Target, a rhodanese domain-containing protein from Spiroplasma: MYITKEEYSKDPSKYFTLDVRTAIEFKVLPHFDWAINIEMDKFLKNYKSFLDEHNIENKPIVVVCNAGNRSGQTALFLIEKGYDAKTLQGGVYHYTKQKIS

Starting design, a 76-residue minibinder: SVRRRLVRQLKSYVRELRRTGDRRRIKRIFRRIVQRFGREAGPAQFTVYYLLQDLVDSFDTLTPDAIQALLDDVEQ

Folding the sequences together gives this model.
Amino acid sequence: MYITKEEYSKDPSKYFTLDVRTAIEFKVLPHFDWAINIEMDKFLKNYKSFLDEHNIENKPIVVVCNAGNRSGQTALFLIEKGYDAKTLQGGVYHYTKQKIS
Amino acid sequence: SVRRRLVRQLKSYVRELRRTGDRRRIKRIFRRIVQRFGREAGPAQFTVYYLLQDLVDSFDTLTPDAIQALLDDVEQ
């Protein structure tokens, strides 16, 4: 399940935005300032406690990475676990070609 | 290990990228190497595989220094 940049940009605050890139990528590459960063393999090992700590409740999750490969797999994992999760189509790379207003 | 050898191979092409600037050729080489790794890798390497796929698909936004830093991180 994916969400387009057009739909996401309408109101990003509707979602819990999870950036599954490495800390180095998040630091040195463009990222959403409101995103919570945790690298994919660390998140997958501890996803339930991590999400509980961030108190996401019933908020839909949007997972992002550079181009959508890691975030797509993470979103599928979360869907299998019963979460409302989507991946941002094309990742942050596609999105940074047009700024969010 | 397979991961360590893969990373060393990719790093050698980062050095070639710095020397030549031929981003299109080096991107193609990265894609081929990463695809081969994905066919041969077991489940334990799936997160590394998806990280490398992201690297290839976002290659045009990455400097050689950024690519190097990511590969150093993967080697761990």

The site includes the target's C65 to R70 segment, where a loop runs into a helix, along with I24, E25, L29, M40, D41, Q73 and Y93. The binder meets it with helix 3 (T47, Y50, L51, Q53, D54, D57 and S58), the following loop (T61 and L62) and helix 4 (L70 and D73).

Every structure and binding outcome here comes from computation, not from experiment. Each round makes replacements in the best design so far, called the template.

## Round 1: T61G

Of the starting design and the T61G variant, the variant is predicted to be by far the better binder. In the binder's loop, T61 rests against target Y93, which glycine hardly reaches. Elsewhere, binder D54 gains contact with target A67, and binder S58 loses target N66. Glycine allows backbone conformations that threonine disfavors, so the loop may let helix 3 settle more favorably. The variant becomes the template.

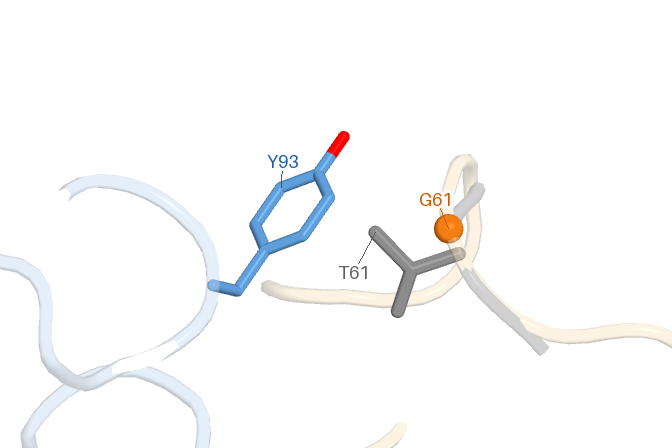
T61G beside target Y93, with the old side chain in gray, the new residue in orange and the target's residues in blue. Each close-up shows one of several predicted models, with close polar atoms joined by dashes; the text goes by what most predictions agree on, which may be fewer bonds.

## Round 2: T47V and Y50F

Together, T47V and Y50F are expected to leave binding about as it is. Valine keeps threonine's contacts with target M40 and D41 but cannot make its hydrogen bond to D41. Phenylalanine stays against target R70 and Q73 and adds N69. Neither hydroxyl appears essential, although opposing effects could cancel. The template is unchanged.

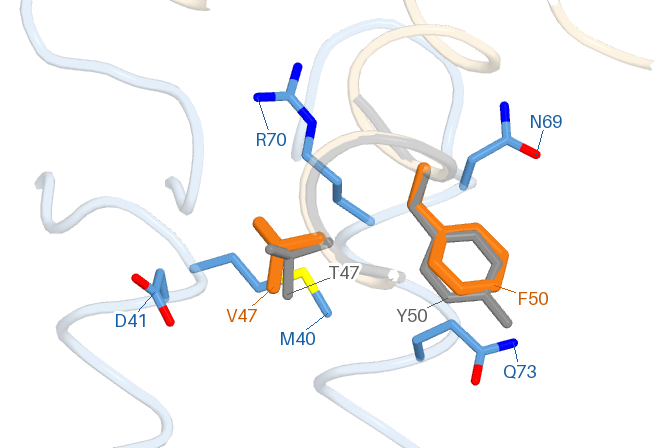
T47V and Y50F with target M40, D41, N69, R70 and Q73.

## Round 3: D54W

Set against the template, the D54W variant is predicted to bind far more weakly. Binder D54 accepts hydrogen bonds from the backbone of target A67, G68 and N69, bonds further with N69 and forms a salt bridge with R70. Such a run of backbone amides beside a positive charge suits a small anion. Tryptophan is bulky and neutral, which probably explains why the variant cannot be placed reliably on the target. D54 stays.

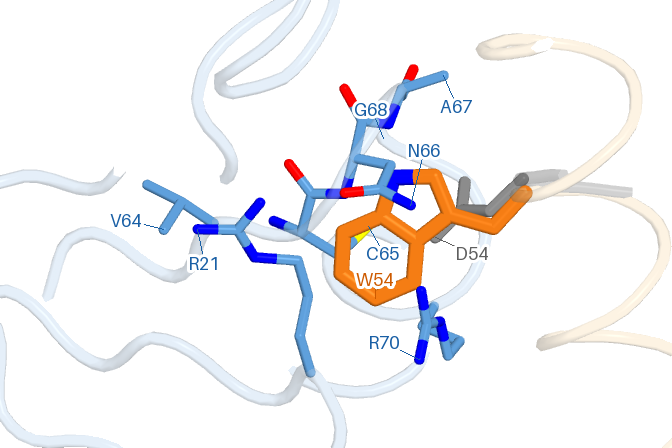
D54W laid onto the template's pose, with target R21, V64 to G68 and R70.

## Round 4: T47G and L51F

Carrying T47G and L51F, the binder forms a weaker modelled interaction than the template does. Glycine gives up the hydrogen bond to target D41 and most of the contact with M40 and D41. F51 keeps leucine's contact with target R70 and also reaches T22 and E25. The loss at 47 may outweigh that added reach, or the ring may itself fit poorly. Neither replacement is kept.

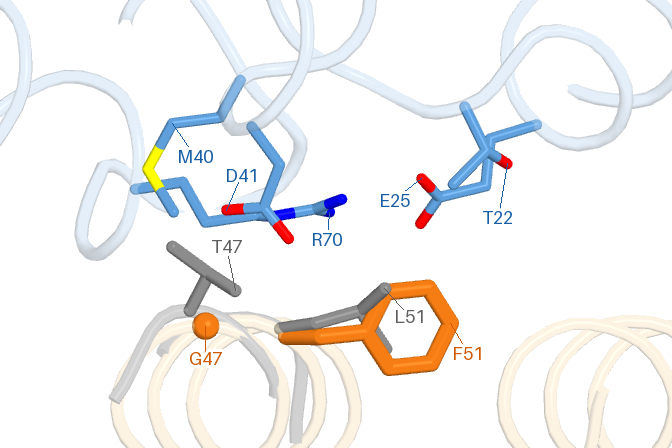
T47G and L51F with target T22, E25, M40, D41 and R70.

## Round 5: T47A and S58V

With T47A and S58V, the binder is predicted to hold the target far less avidly. No dependable bound arrangement emerges, so the new contacts are unknown. Alanine cannot reproduce the hydrogen bond from T47 to target D41, and branched valine may crowd the spot where S58 meets target Y93. Either could be responsible, and both are dropped.

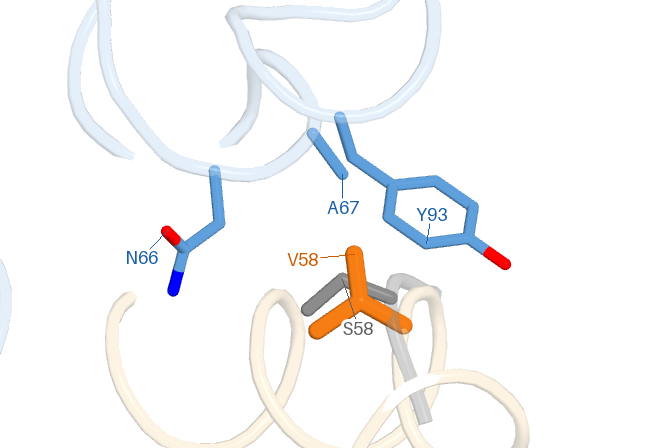
S58V with target N66, A67 and Y93.

## Round 6: D54Y

The complex with the binder bearing D54Y is computed to be far looser than with the template. As with tryptophan, the binder's position becomes uncertain. A phenol ring presumably cannot stand in for the carboxylate that engages both the target's A67 to N69 backbone and R70. The template stands.

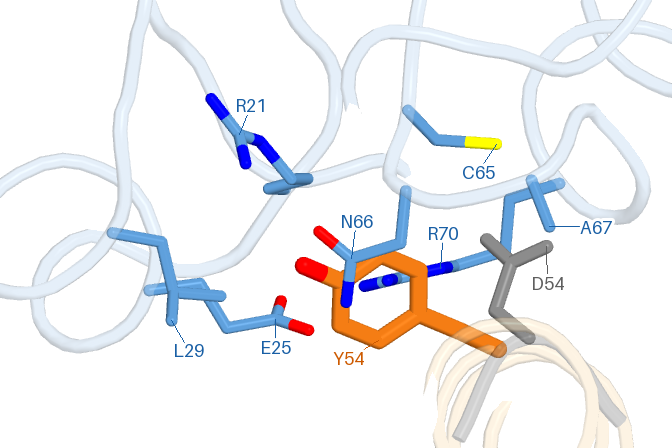
D54Y laid onto the template's pose, with target R21, E25, L29, C65 to A67 and R70.

## Round 7: D73Q

Between the template and the D73Q variant, neither is predicted to be the clearly better binder. On helix 4, D73 lies against target I24, and glutamine keeps that contact while touching and hydrogen bonding to target T22. Binder Q53 gains a backbone hydrogen bond with target N69, whereas D54 loses target A67. Added hydrogen bonds may bring little when they merely replace bonds to water. D73 is retained.

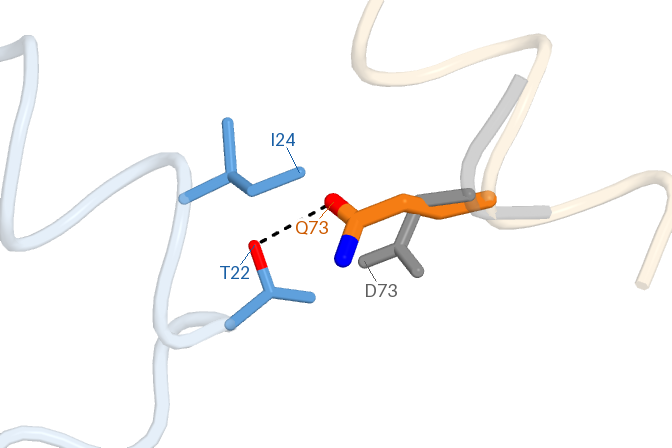
D73Q with target T22 and I24.

## Round 8: Y50E

Y50E is expected to weaken binding greatly. Glutamate touches target R70 and Q73, as tyrosine does, but forms no salt bridge with the arginine, and binder D54 loses contact with target A67. A likely cost is the partial burial of an unpaired charge where a ring had offered nonpolar surface. The replacement is discarded.

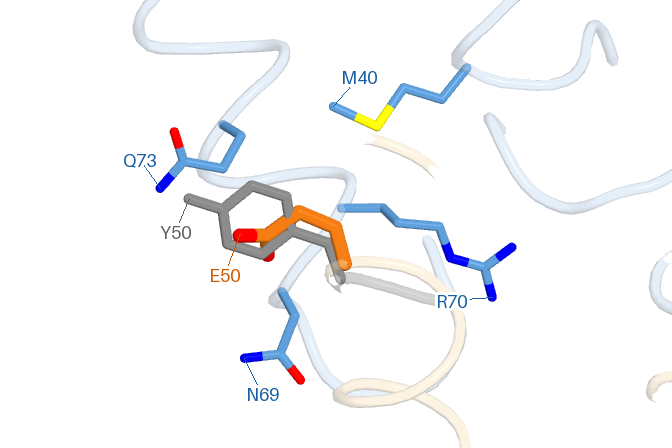
Y50E with target M40, N69, R70 and Q73.

## Round 9: Y50L

Compared with the template, the Y50L variant is predicted to bind far more tightly. Leucine keeps target R70 and Q73 and adds M40 and N69. Binder F46 now meets target Q73, while D54 loses target C65. Phenylalanine also reached N69 in round 2 without evident benefit, so the gain plausibly comes from leucine's compact shape and its hydrophobic contact with M40. Y50L joins T61G in the template.

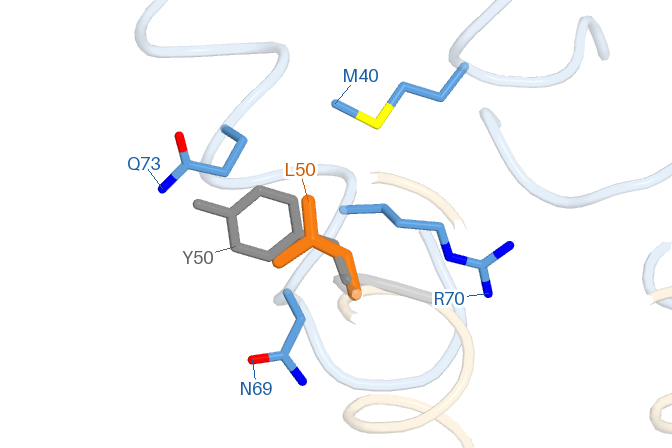
Y50L with target M40, N69, R70 and Q73.

## Round 10: L62M

With L62M in place, the binder's computed interaction roughly matches the template's. Both side chains at this loop position lean on target L29, and binder D54 regains target C65. One hydrophobic residue seems to serve about as well as the other here. The template keeps L62.

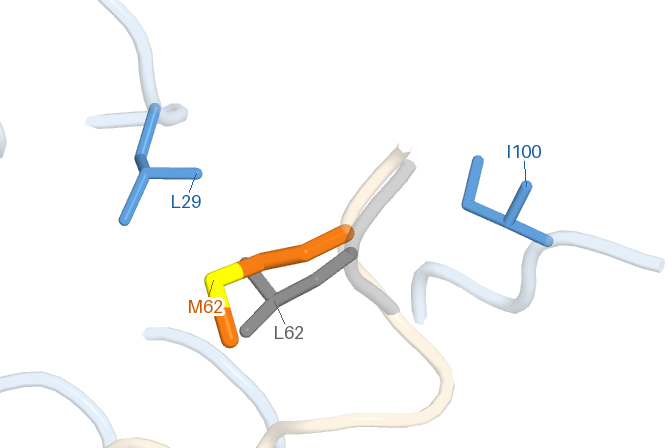
L62M with target L29 and I100.

## Round 11: F46Y

With F46Y, the binder is expected to hold the target much as before. F46, on helix 3, lies against target Q73, whereas tyrosine only grazes it. That contact therefore seems to contribute little. F46Y is not carried forward.

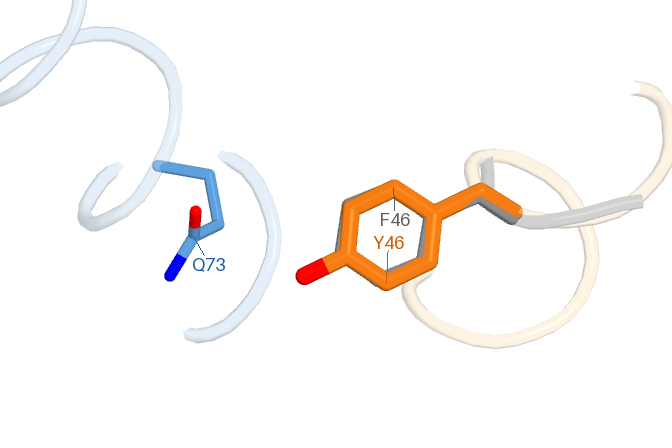
F46Y with target Q73.

## Round 12: S58N

The complex formed with the S58N variant is predicted to be far looser than the template's. Serine and asparagine both contact target Y93, so the contacts alone do not explain the drop. Limited room for a larger side chain would fit both this result and the round that included S58V. S58 stays.

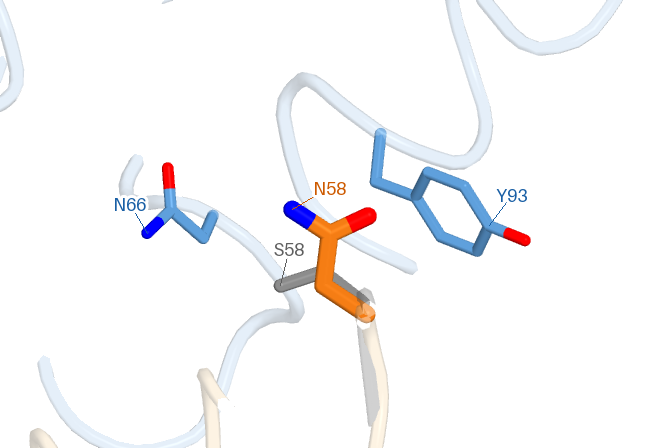
S58N with target N66 and Y93.

## Round 13: L70I

Of the template and the L70I variant, the better predicted binder is the variant. On helix 4, isoleucine sits against target E25 just as leucine does, and binder D73 loses a hydrogen bond to target T22. These contacts offer no clear reason for the improvement. L70I enters the template.

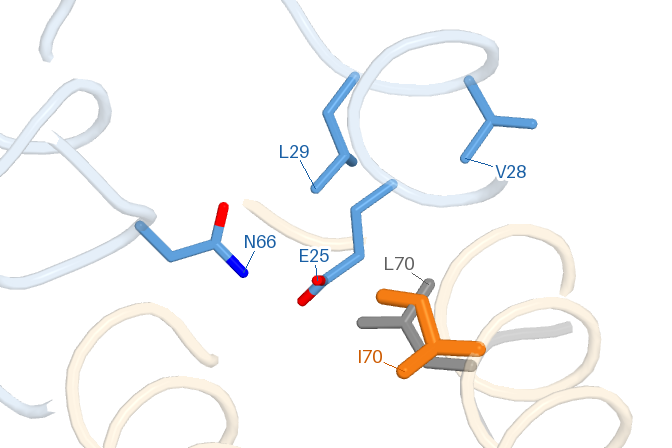
L70I with target E25, V28, L29 and N66.

## Round 14: L6Y and L62M

The pair L6Y and L62M is expected to improve binding. Position 6, on helix 1, makes no lasting contact with the target as either residue, and M62 keeps leucine's contact with target L29. Elsewhere, binder L51 gains target E25, and binder I70 gains target V28 and L29, suggesting closer hydrophobic packing by helix 4. L62M alone made little difference on an earlier template and L6Y is untested alone, so the credit cannot be divided. Both are carried forward.

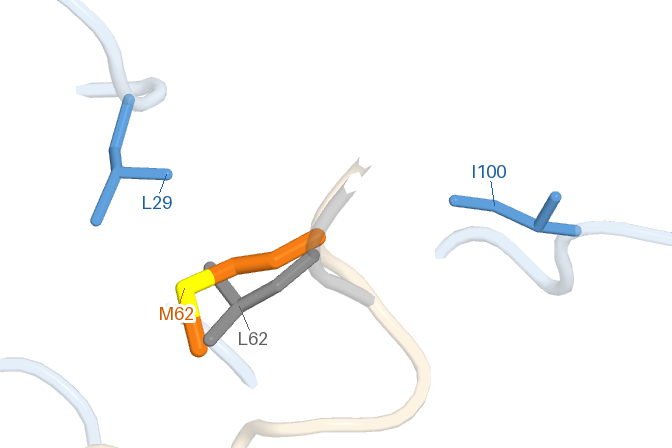
L62M with target L29 and I100.

## Round 15: L51P and D54H

Against the template, the variant with L51P and D54H is predicted to bind far more weakly. It has no reliable placement on the target. Proline may distort helix 3 where L51 meets target E25 and R70, and histidine lacks the negative charge that D54 presents to the target's backbone and R70. Either change might suffice, and neither is kept.

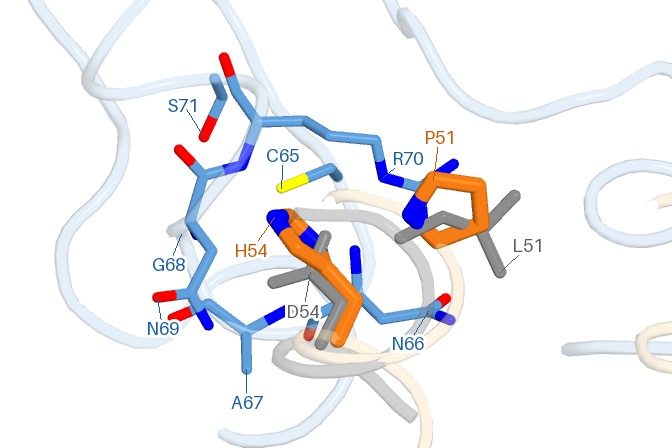
L51P and D54H laid onto the template's pose, with target C65 to S71.

## Round 16: L50Y and D73Y

Carrying L50Y and D73Y, the binder makes a weaker computed interaction than the template. Y50 keeps target R70 and Q73 but loses M40 and N69. Y73 retains target I24, adds T22 and hydrogen bonds to E39. Binder L51, D54 and I70 lose target E25, A67 and V28, respectively. Round 9 points to the reversal at 50 as the likely cost, though the effect of D73Y is not isolated. The template is unchanged.

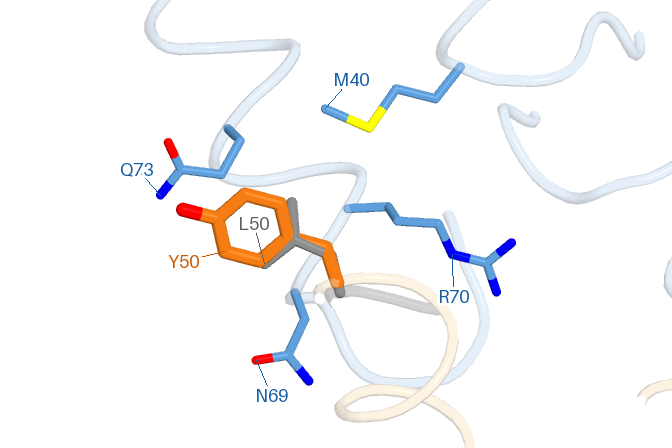
L50Y with target M40, N69, R70 and Q73.

## Round 17: D54N

With D54N, the binder is predicted to bind far less avidly, and its position on the target is no longer well defined. Asparagine is nearly the size of aspartate, so bulk alone cannot account for the results at 54. What every replacement here removes is the carboxylate, which suggests that the target's A67 to N69 backbone and R70 call for an anion. D54 is retained.

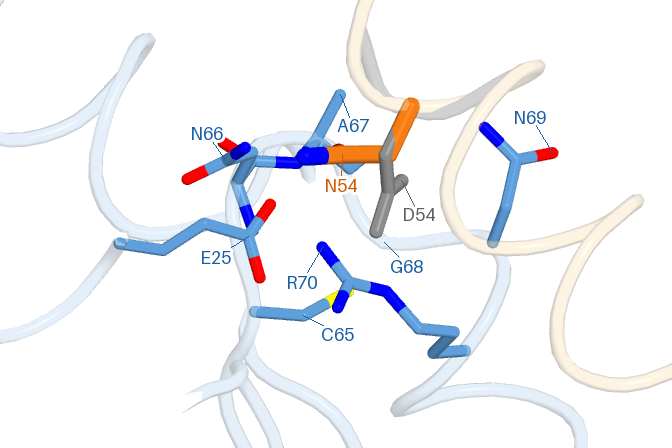
D54N laid onto the template's pose, with target E25 and C65 to R70.

## The resulting design

The best design overall is the round 14 variant, which carries L6Y, Y50L, T61G, L62M and L70I. Its interface is modelled with confidence, and it is predicted to bind far better than the starting design.

Its sequence: SVRRRYVRQLKSYVRELRRTGDRRRIKRIFRRIVQRFGREAGPAQFTVYLLLQDLVDSFDGMTPDAIQAILDDVEQ

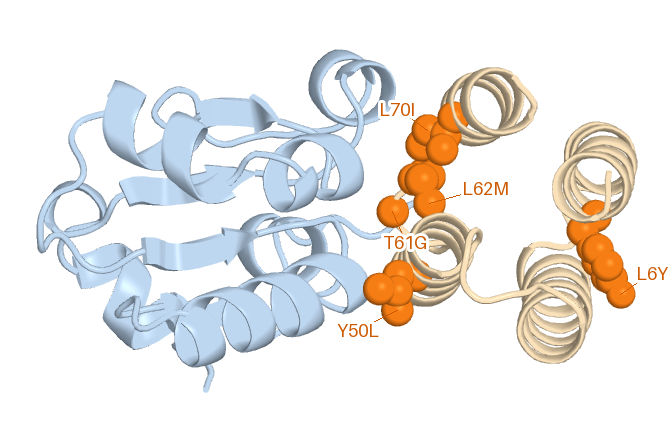
The whole final complex, with the target in pale blue, the binder in pale orange and the side chains that differ from the start as orange spheres.

Above all, the predictions favor aspartate at binder position 54, facing the target's A67 to N69 backbone and R70. One helical turn earlier, they favor leucine at 50, a compact hydrophobe that reaches target M40. One turn later, they favor a small serine at 58 against target Y93, followed by glycine at 61 in the loop.

Around this core, T47 meets target M40 and D41, L51 meets target E25 and R70, and the untested Q53 and D57 engage target N69. Hydrophobic residues at binder positions 62 and 70 cover target L29, with isoleucine preferred to leucine at 70. Conservative changes at 46, 47 and 73 appear to be tolerated.

The predictions argue against neutral or bulky residues at 54, glutamate or a return to an aromatic ring at 50, and larger side chains at 58. Shrinking 47 and placing proline or phenylalanine at 51 also look unfavorable, although that evidence comes only from paired replacements.